# Antibody substitutions against a Streptomyces helix-turn-helix protein

The target is a helix-turn-helix domain-containing protein from Streptomyces, possibly a single domain of it.

Target sequence: MTQKPTGLVRSRRLTLGLTLEELAEKCAADGVPVHNSQLSRIERGMASCRPRLRATLARVLDISADDVAPMYRRGGQQQDAA

The binder is an antibody Fv.

Starting design: VH: QVQLQESGPGLVKPSETLSLTCTVSGGSIRTVNINWGWIRQPPGKGLEWIGSINYRGITDYNPSLKSRVTISVDTSKNQFSLKMNSMTAADTAVYYCARIERVYSSGSGGYLGFAFDYWGQGTLVTVSS VL: QSALTQPPSVSGAPGQRVAISCTGSSANIGSGSGVHWYQQLPRTAPKLLIYGNSYRPSGVPDRFSGSQSGTSASLVITGLQPEDEADYFCQSDDYSLEADVFGTGTKVTVL

The predicted pose of the binder on its target:
Amino acid sequence: MTQKPTGLVRSRRLTLGLTLEELAEKCAADGVPVHNSQLSRIERGMASCRPRLRATLARVLDISADDVAPMYRRGGQQQDAA
Amino acid sequence: QVQLQESGPGLVKPSETLSLTCTVSGGSIRTVNINWGWIRQPPGKGLEWIGSINYRGITDYNPSLKSRVTISVDTSKNQFSLKMNSMTAADTAVYYCARIERVYSSGSGGYLGFAFDYWGQGTLVTVSS
Amino acid sequence: QSALTQPPSVSGAPGQRVAISCTGSSANIGSGSGVHWYQQLPRTAPKLLIYGNSYRPSGVPDRFSGSQSGTSASLVITGLQPEDEADYFCQSDDYSLEADVFGTGTKVTVL
């Protein structure tokens, strides 16, 4: 398999044996509701996430916040764009 | 205003590889929360998403096509490209490139998916021997 | 099998109201993904008409409106005009298919 890794979020979720629904429930329990579709795009590297969701995912998955979402464009900071 | 333009051959022989390029003007391909995508439409039929790429080169492919598709980006040329192997007559279609923008609810700022907000004019690719 | 189903056609006289349904599932519209709509005039590229269920891009007349409820969405055209004769497609994200999905398309005919 020469498939590019989908990212640390997906690999950690799968290692913990969580479905997307279970991950969303854990985020909601931490006060940050999120949809399965948004989590799916985040895992596939196709969407960034807002700071509160990033922090919650980092906590729930036991990874650094920097590993949750891709860096913004050059000239931007480590904050979600709109 | 952002504009997209497809370029590439309009005729491809069966079993050969389709290669298309999309040139983005009026805006930078290097944009957070923007993905760049390829969509096709067989004559008289509906729209099929082929795949998308962001400026970092992270790709997302329609699983039904993934085994034959490669999408790449060249940020220095403000371009992204499609290669599709093993073309058959069933792949005859108009191929579009598009900008895909993240959508938020205006009130809560909640996630509302991604929309295809700018499209190229499309290029007809015919697969015929 | 299409994940988003639309009626193949609808028709109306000028000035009338037409509605186009987009029927999905819990994996797409029902998961809270936004629904977006595109107008495709004959022999042209699709154009974004409605995004995020109900928002209109600049330049789209307010006679076009969108809504979402449950696993379905609707596009409504009031004051139907001859230039509205086109194909209309809904679109959403499907997390089970891991794909962007477009509806089957609806041809609007102005009588």

The site spans a helix carrying S37, Q38, R41 and R44 and the following loop through R50, so it is rich in positive charge. Target residues have no prefix, while H: and L: mark the binder's heavy and light chains, each numbered sequentially. All structures and effects on binding are a prediction model's plausible guesses rather than measurements. Each trial is compared with the reference, the best design so far.

## Trial 1: H:R30→K and H:Y111→D

These substitutions are predicted to be severely damaging. In the reference, H:R30 in CDR-H1 only grazes R73, while H:Y111 in CDR-H3 lies against S37 and Q38 and hydrogen-bonds to R41. The variant cannot be placed reliably, but losing the aromatic ring seems the likelier cause.

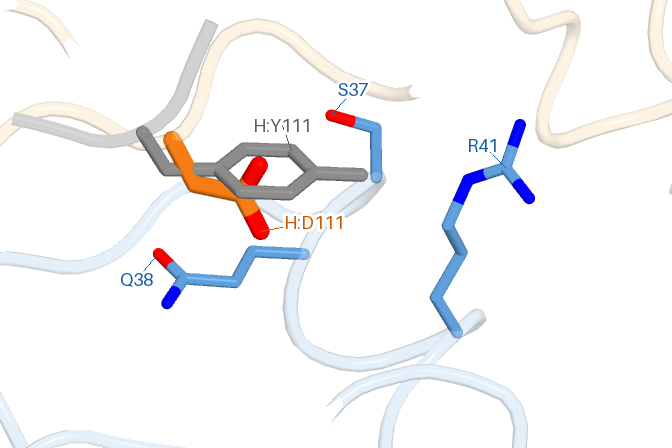
H:Y111→D overlaid on the reference pose near S37, Q38 and R41, with the old side chain gray, the new one orange and target residues blue. In every panel, a dashed line is a polar contact in that particular model; the discussion ignores those that don't recur across predictions.

## Trial 2: H:R30→K and L:D100→S

The variant is predicted to bind far more weakly and has no dependable pose. Lysine keeps the charge at H:30, but serine cannot keep the salt bridge from L:D100 in CDR-L3 to R41, which may leave that arginine poorly compensated.

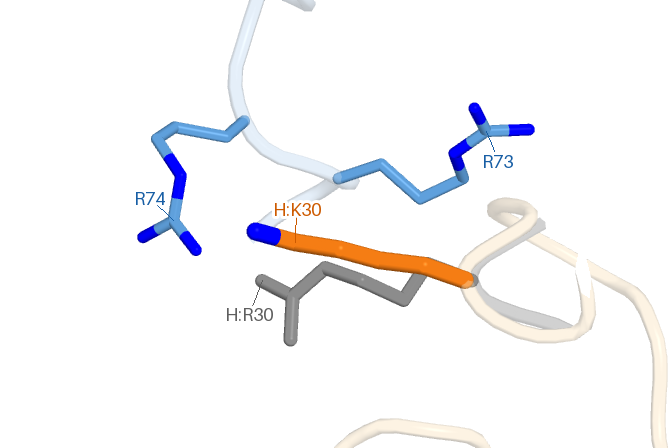
H:R30→K overlaid on the reference pose beside R73 and R74.

## Trial 3: H:G57→A and L:D100→E

This pair is computed to be strongly unfavorable. H:G57 in CDR-H2 has no consistent target contact, and the variant's placement is uncertain. Alanine may strain the loop, or glutamate may be too long to reproduce the salt bridge with R41.

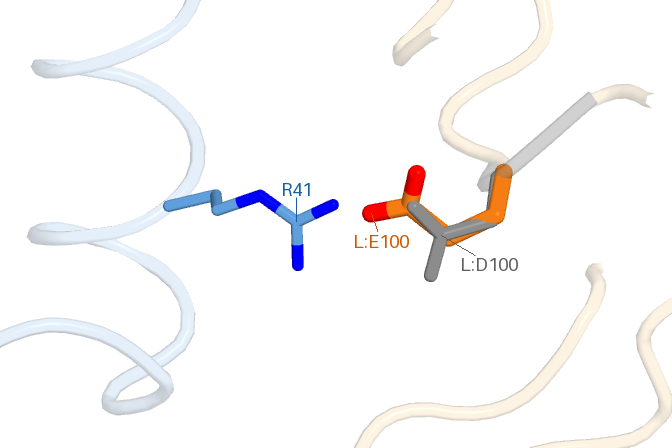
L:D100→E overlaid on the reference pose beside R41.

## Trial 4: H:R56→I and H:T59→F

With these CDR-H2 substitutions, the design is predicted to bind much more tightly, and both enter the reference. Where H:R56 rests on P70, isoleucine meets M71 and Y72. H:T59 only brushes R44 and M46, whereas phenylalanine lies against K4 and hydrogen-bonds to it through its own backbone.

Nearby, H:D60 gains a salt bridge with K4 and H:N54 a hydrogen bond to Y72, although H:Y104 leaves A82 and L:S33 loses its bond to S37. Nonpolar side chains plausibly suit the methionine, the tyrosine ring and the lysine's hydrocarbon stem, but neither substitution can be credited alone.

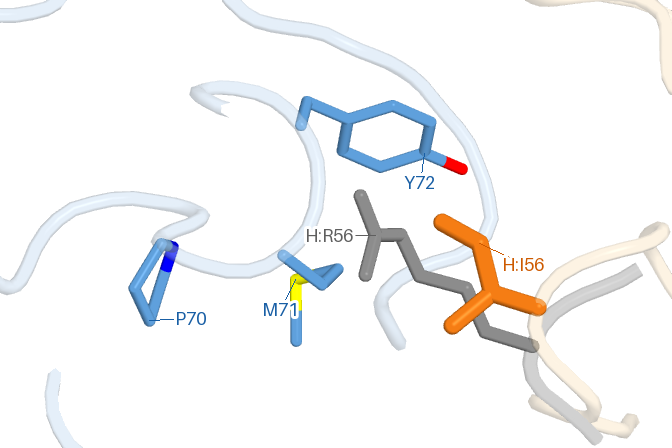
H:R56→I with P70, M71 and Y72.

## Trial 5: H:S52→L and H:F59→L

The two CDR-H2 leucines are predicted to be highly damaging, and no trustworthy pose emerges. H:S52 sits at the edge of M46, where a larger residue may not fit. At H:59, leucine may support the contact with K4 less well than a flat ring does.

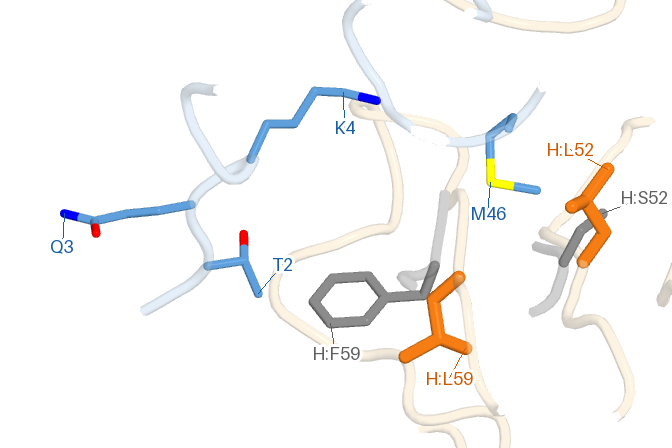
H:F59→L and H:S52→L with T2, Q3, K4 and M46.

## Trial 6: H:D60→Y and H:Y111→L

Much weaker binding is predicted for this pair. In the reference, H:D60 in CDR-H2 forms salt bridges with K4 and R44, while H:Y111 touches Q38 and hydrogen-bonds to R41. The new contacts are uncertain, but tyrosine could crowd the aspartate's position, and leucine offers neither ring nor hydroxyl.

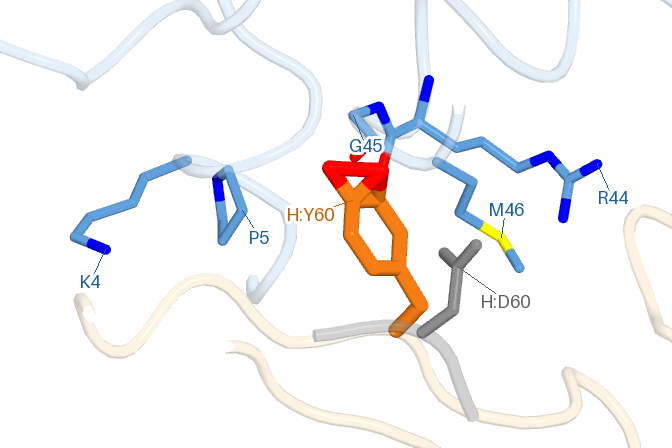
H:D60→Y with K4, R44, M46 and their neighbors.

## Trial 7: H:R102→E and L:S31→T

These substitutions are predicted to be advantageous, and both are carried forward. In CDR-H3, glutamate keeps the arginine's hydrogen bonds to the side chain and backbone of S48 but gives up a salt bridge with D80. In CDR-L1, the serine's glancing contact with H35 becomes a hydrogen bond from the threonine's backbone.

H:Y111 also gains contact with H35 and L:S33 regains its bond to S37, while H:Y111 loses its bond to R41 and L:D93 its salt bridge with R44. The charge reversal may suit this basic site, or the benefit may come from a closer fit around H35.

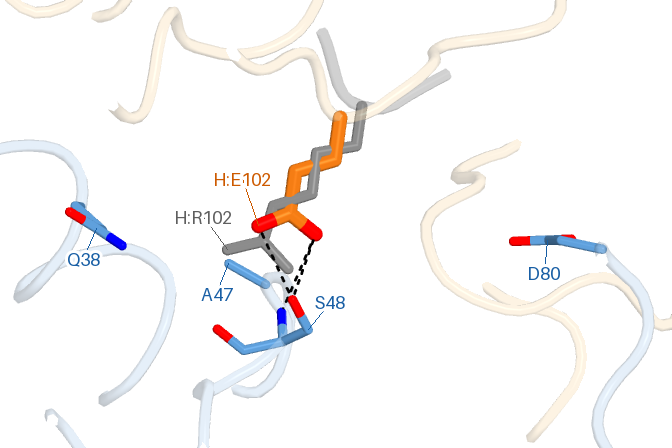
H:R102→E with Q38, A47, S48 and D80.

## Trial 8: H:V32→G and H:N54→W

The combination is computed to be very unfavorable, with no reliable binding geometry. H:V32 in CDR-H1 skims the tail from Q77 to D80, and H:N54 in CDR-H2 hydrogen-bonds to the backbone of G45. Tryptophan is probably too bulky for that close approach, and glycine may loosen CDR-H1.

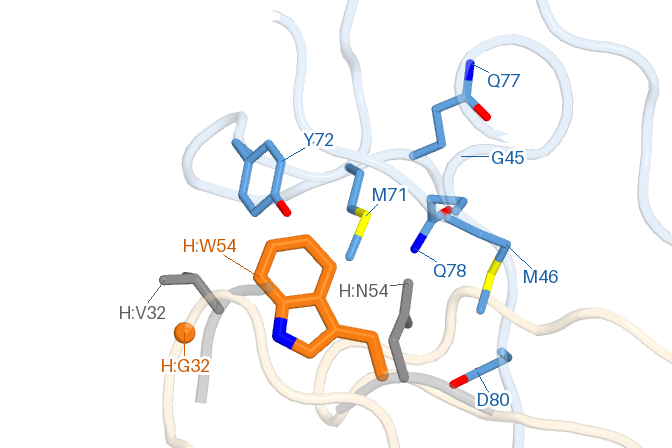
H:N54→W and H:V32→G with G45, M46, M71, Y72, Q77, Q78 and D80.

## Trial 9: H:Y111→D and H:F114→Y

This CDR-H3 variant is predicted to bind much more weakly. Aspartate trades the ring's contacts with H35 and Q38 for contact with V34 and H35, hydrogen bonds to H35 and a salt bridge with R50. Tyrosine at H:114 keeps the phenylalanine's contacts with R41 and A47.

Despite a new backbone bond from H:L112 to Q38, H:Y104 and H:G109 lose their interactions with R50, and H:I58 leaves M46. The new polar contacts may not repay the cost of shedding water and disturbing existing ones.

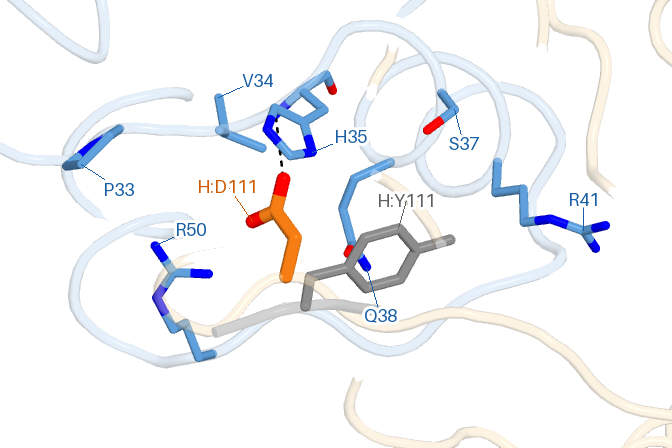
H:Y111→D with V34, H35, Q38, R50 and nearby residues.

## Trial 10: H:V32→G and L:D100→Y

Together these are predicted to be severely damaging. Glycine, like valine, only skims the tail. Tyrosine lies against R41 and hydrogen-bonds to it, but the salt bridge is gone. H:Y104 and H:Y111 gain hydrogen bonds to S48 and H35 respectively, while H:F59 loses its bond to K4. A neutral partner may be insufficient for R41, though glycine could share the blame.

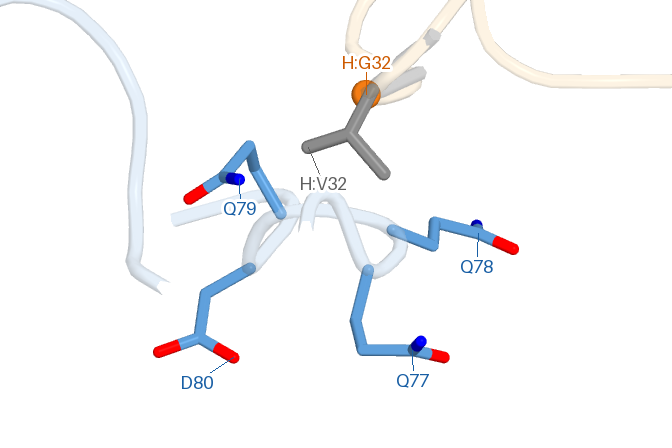
H:V32→G with Q77, Q78, Q79 and D80.

## Trial 11: L:G32→S and L:D93→Y

The pair is computed to be unfavorable. In CDR-L1, serine stays as marginal to H35 as glycine is. In CDR-L3, tyrosine keeps contact with S37 and R41 but exchanges the R41 salt bridge for a hydrogen bond to S40. Although L:E98 gains a salt bridge with R44, the H35 and S37 interactions acquired in trial 7 disappear, suggesting that the added bulk displaces its neighbors.

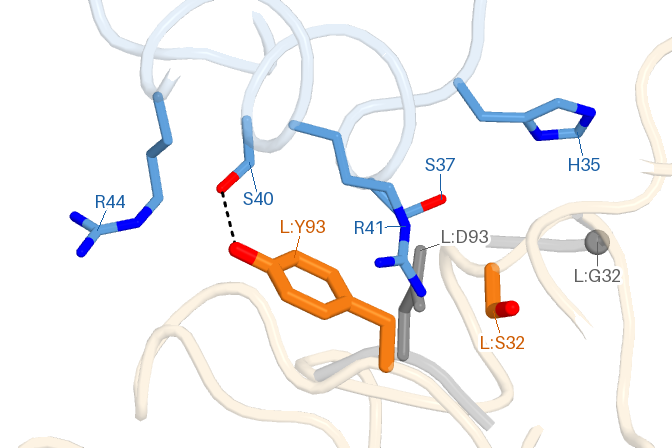
L:D93→Y and L:G32→S with H35, S37, S40, R41 and R44.

## Trial 12: H:R30→V and H:D60→Q

These substitutions are predicted to be tolerated without clear gain, so the reference stays. Where H:R30 grazes Q79, valine forms a backbone-to-backbone hydrogen bond with Q77. Glutamine loses the salt bridges with K4 and R44, yet hydrogen-bonds to R44 and still rests against it and M46.

L:D93 recovers its salt bridge with R44, while the H:F59 bond to K4 and some H35 contacts lapse. Gains and losses appear to cancel, so a charge at H:60 seems dispensable here.

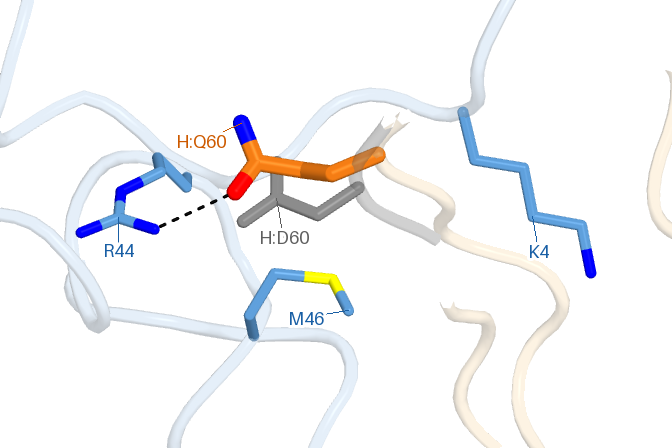
H:D60→Q with K4, R44 and M46.

## Trial 13: H:N33→G and H:Y111→D

The design is predicted to bind far more weakly, and its pose is unresolved. Glycine removes the CDR-H1 amide that hydrogen-bonds to S48, and aspartate removes the ring against H35 and Q38. Every replacement of H:Y111 so far fares poorly, which implicates the ring, although each comes with a second substitution.

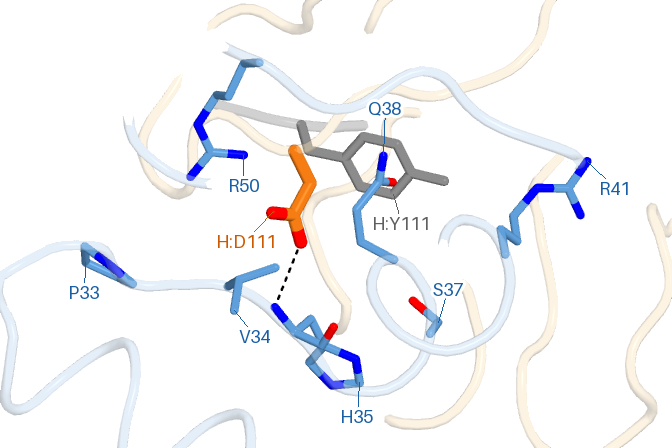
H:Y111→D with H35, Q38, R41, R50 and nearby residues.

## Trial 14: H:I56→M and H:F59→Y

This pair is computed to be roughly neutral, and the reference is kept. Methionine contacts Y72 where isoleucine contacts M71. Phenylalanine lies along T2 and Q3, whereas tyrosine rests on K4, keeping the existing bond and adding one to that residue's backbone. Both positions appear to accept side chains of similar character.

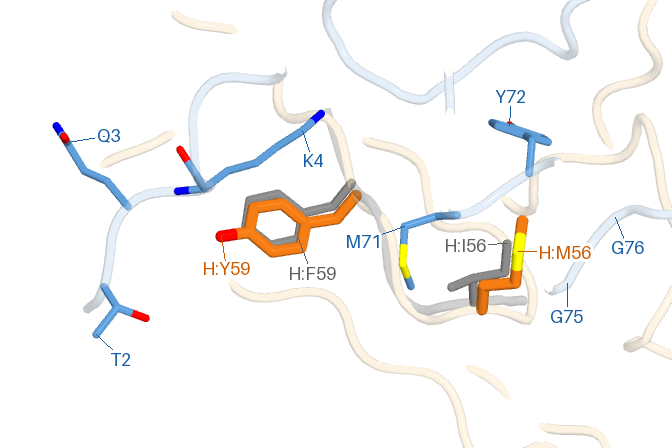
H:F59→Y and H:I56→M with T2, Q3, K4, M71, Y72 and nearby residues.

## Trial 15: L:D93→L and L:Y95→T

These CDR-L3 substitutions are predicted to be highly damaging, leaving no credible pose. Leucine cannot form the salt bridge with R41. Threonine is probably too short to replace a tyrosine that covers L20, N36 and S37 and hydrogen-bonds to N36.

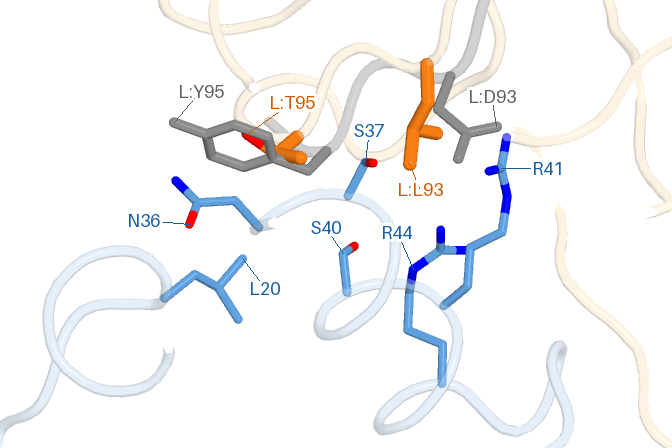
L:Y95→T and L:D93→L with L20, N36, S37, S40, R41 and R44.

## The final design

The best design is that of trial 7, carrying H:R56→I, H:T59→F, H:R102→E and L:S31→T. It is predicted to bind much more tightly than the start, with moderate confidence in the modelled interface.

Final design: VH: QVQLQESGPGLVKPSETLSLTCTVSGGSIRTVNINWGWIRQPPGKGLEWIGSINYIGIFDYNPSLKSRVTISVDTSKNQFSLKMNSMTAADTAVYYCARIEEVYSSGSGGYLGFAFDYWGQGTLVTVSS VL: QSALTQPPSVSGAPGQRVAISCTGSSANIGTGSGVHWYQQLPRTAPKLLIYGNSYRPSGVPDRFSGSQSGTSASLVITGLQPEDEADYFCQSDDYSLEADVFGTGTKVTVL

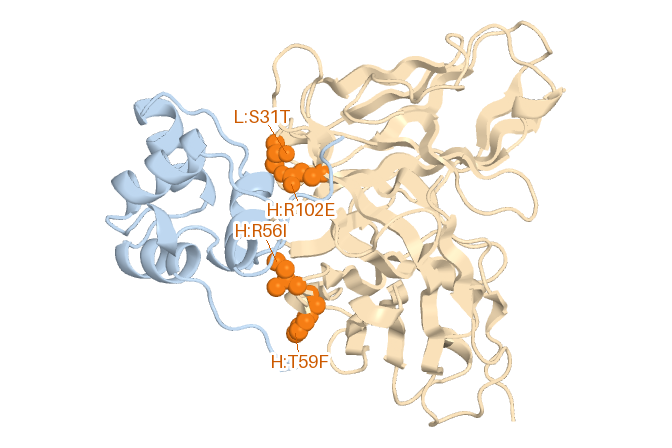
The final complex, with the target pale blue, the binder pale orange and side chains that differ from the start as orange spheres.

## What this target wants

The predictions favor acidic residues facing the target's arginines: aspartates at L:93 and L:100 for R41, and glutamate at L:98 for R10. At H:60, either aspartate or glutamine can serve R44. The loop from G45 to S48 takes hydrogen bonds from H:N33, H:N35, H:N54 and H:E102, while L:T31 and L:S33 engage H35 and S37.

Around these polar contacts, the predictions favor a nonpolar side chain at H:56 near M71 and Y72, an aromatic ring at H:59 beside the N-terminus, and the rings of H:Y111, H:F114 and L:Y95 along the helix.

They disfavor replacing the aspartates that face R41, removing those rings, adding bulk at H:52, H:54 or H:60, and placing glycine at H:32 or H:33. Because all substitutions come in pairs, each preference at a single position remains an inference.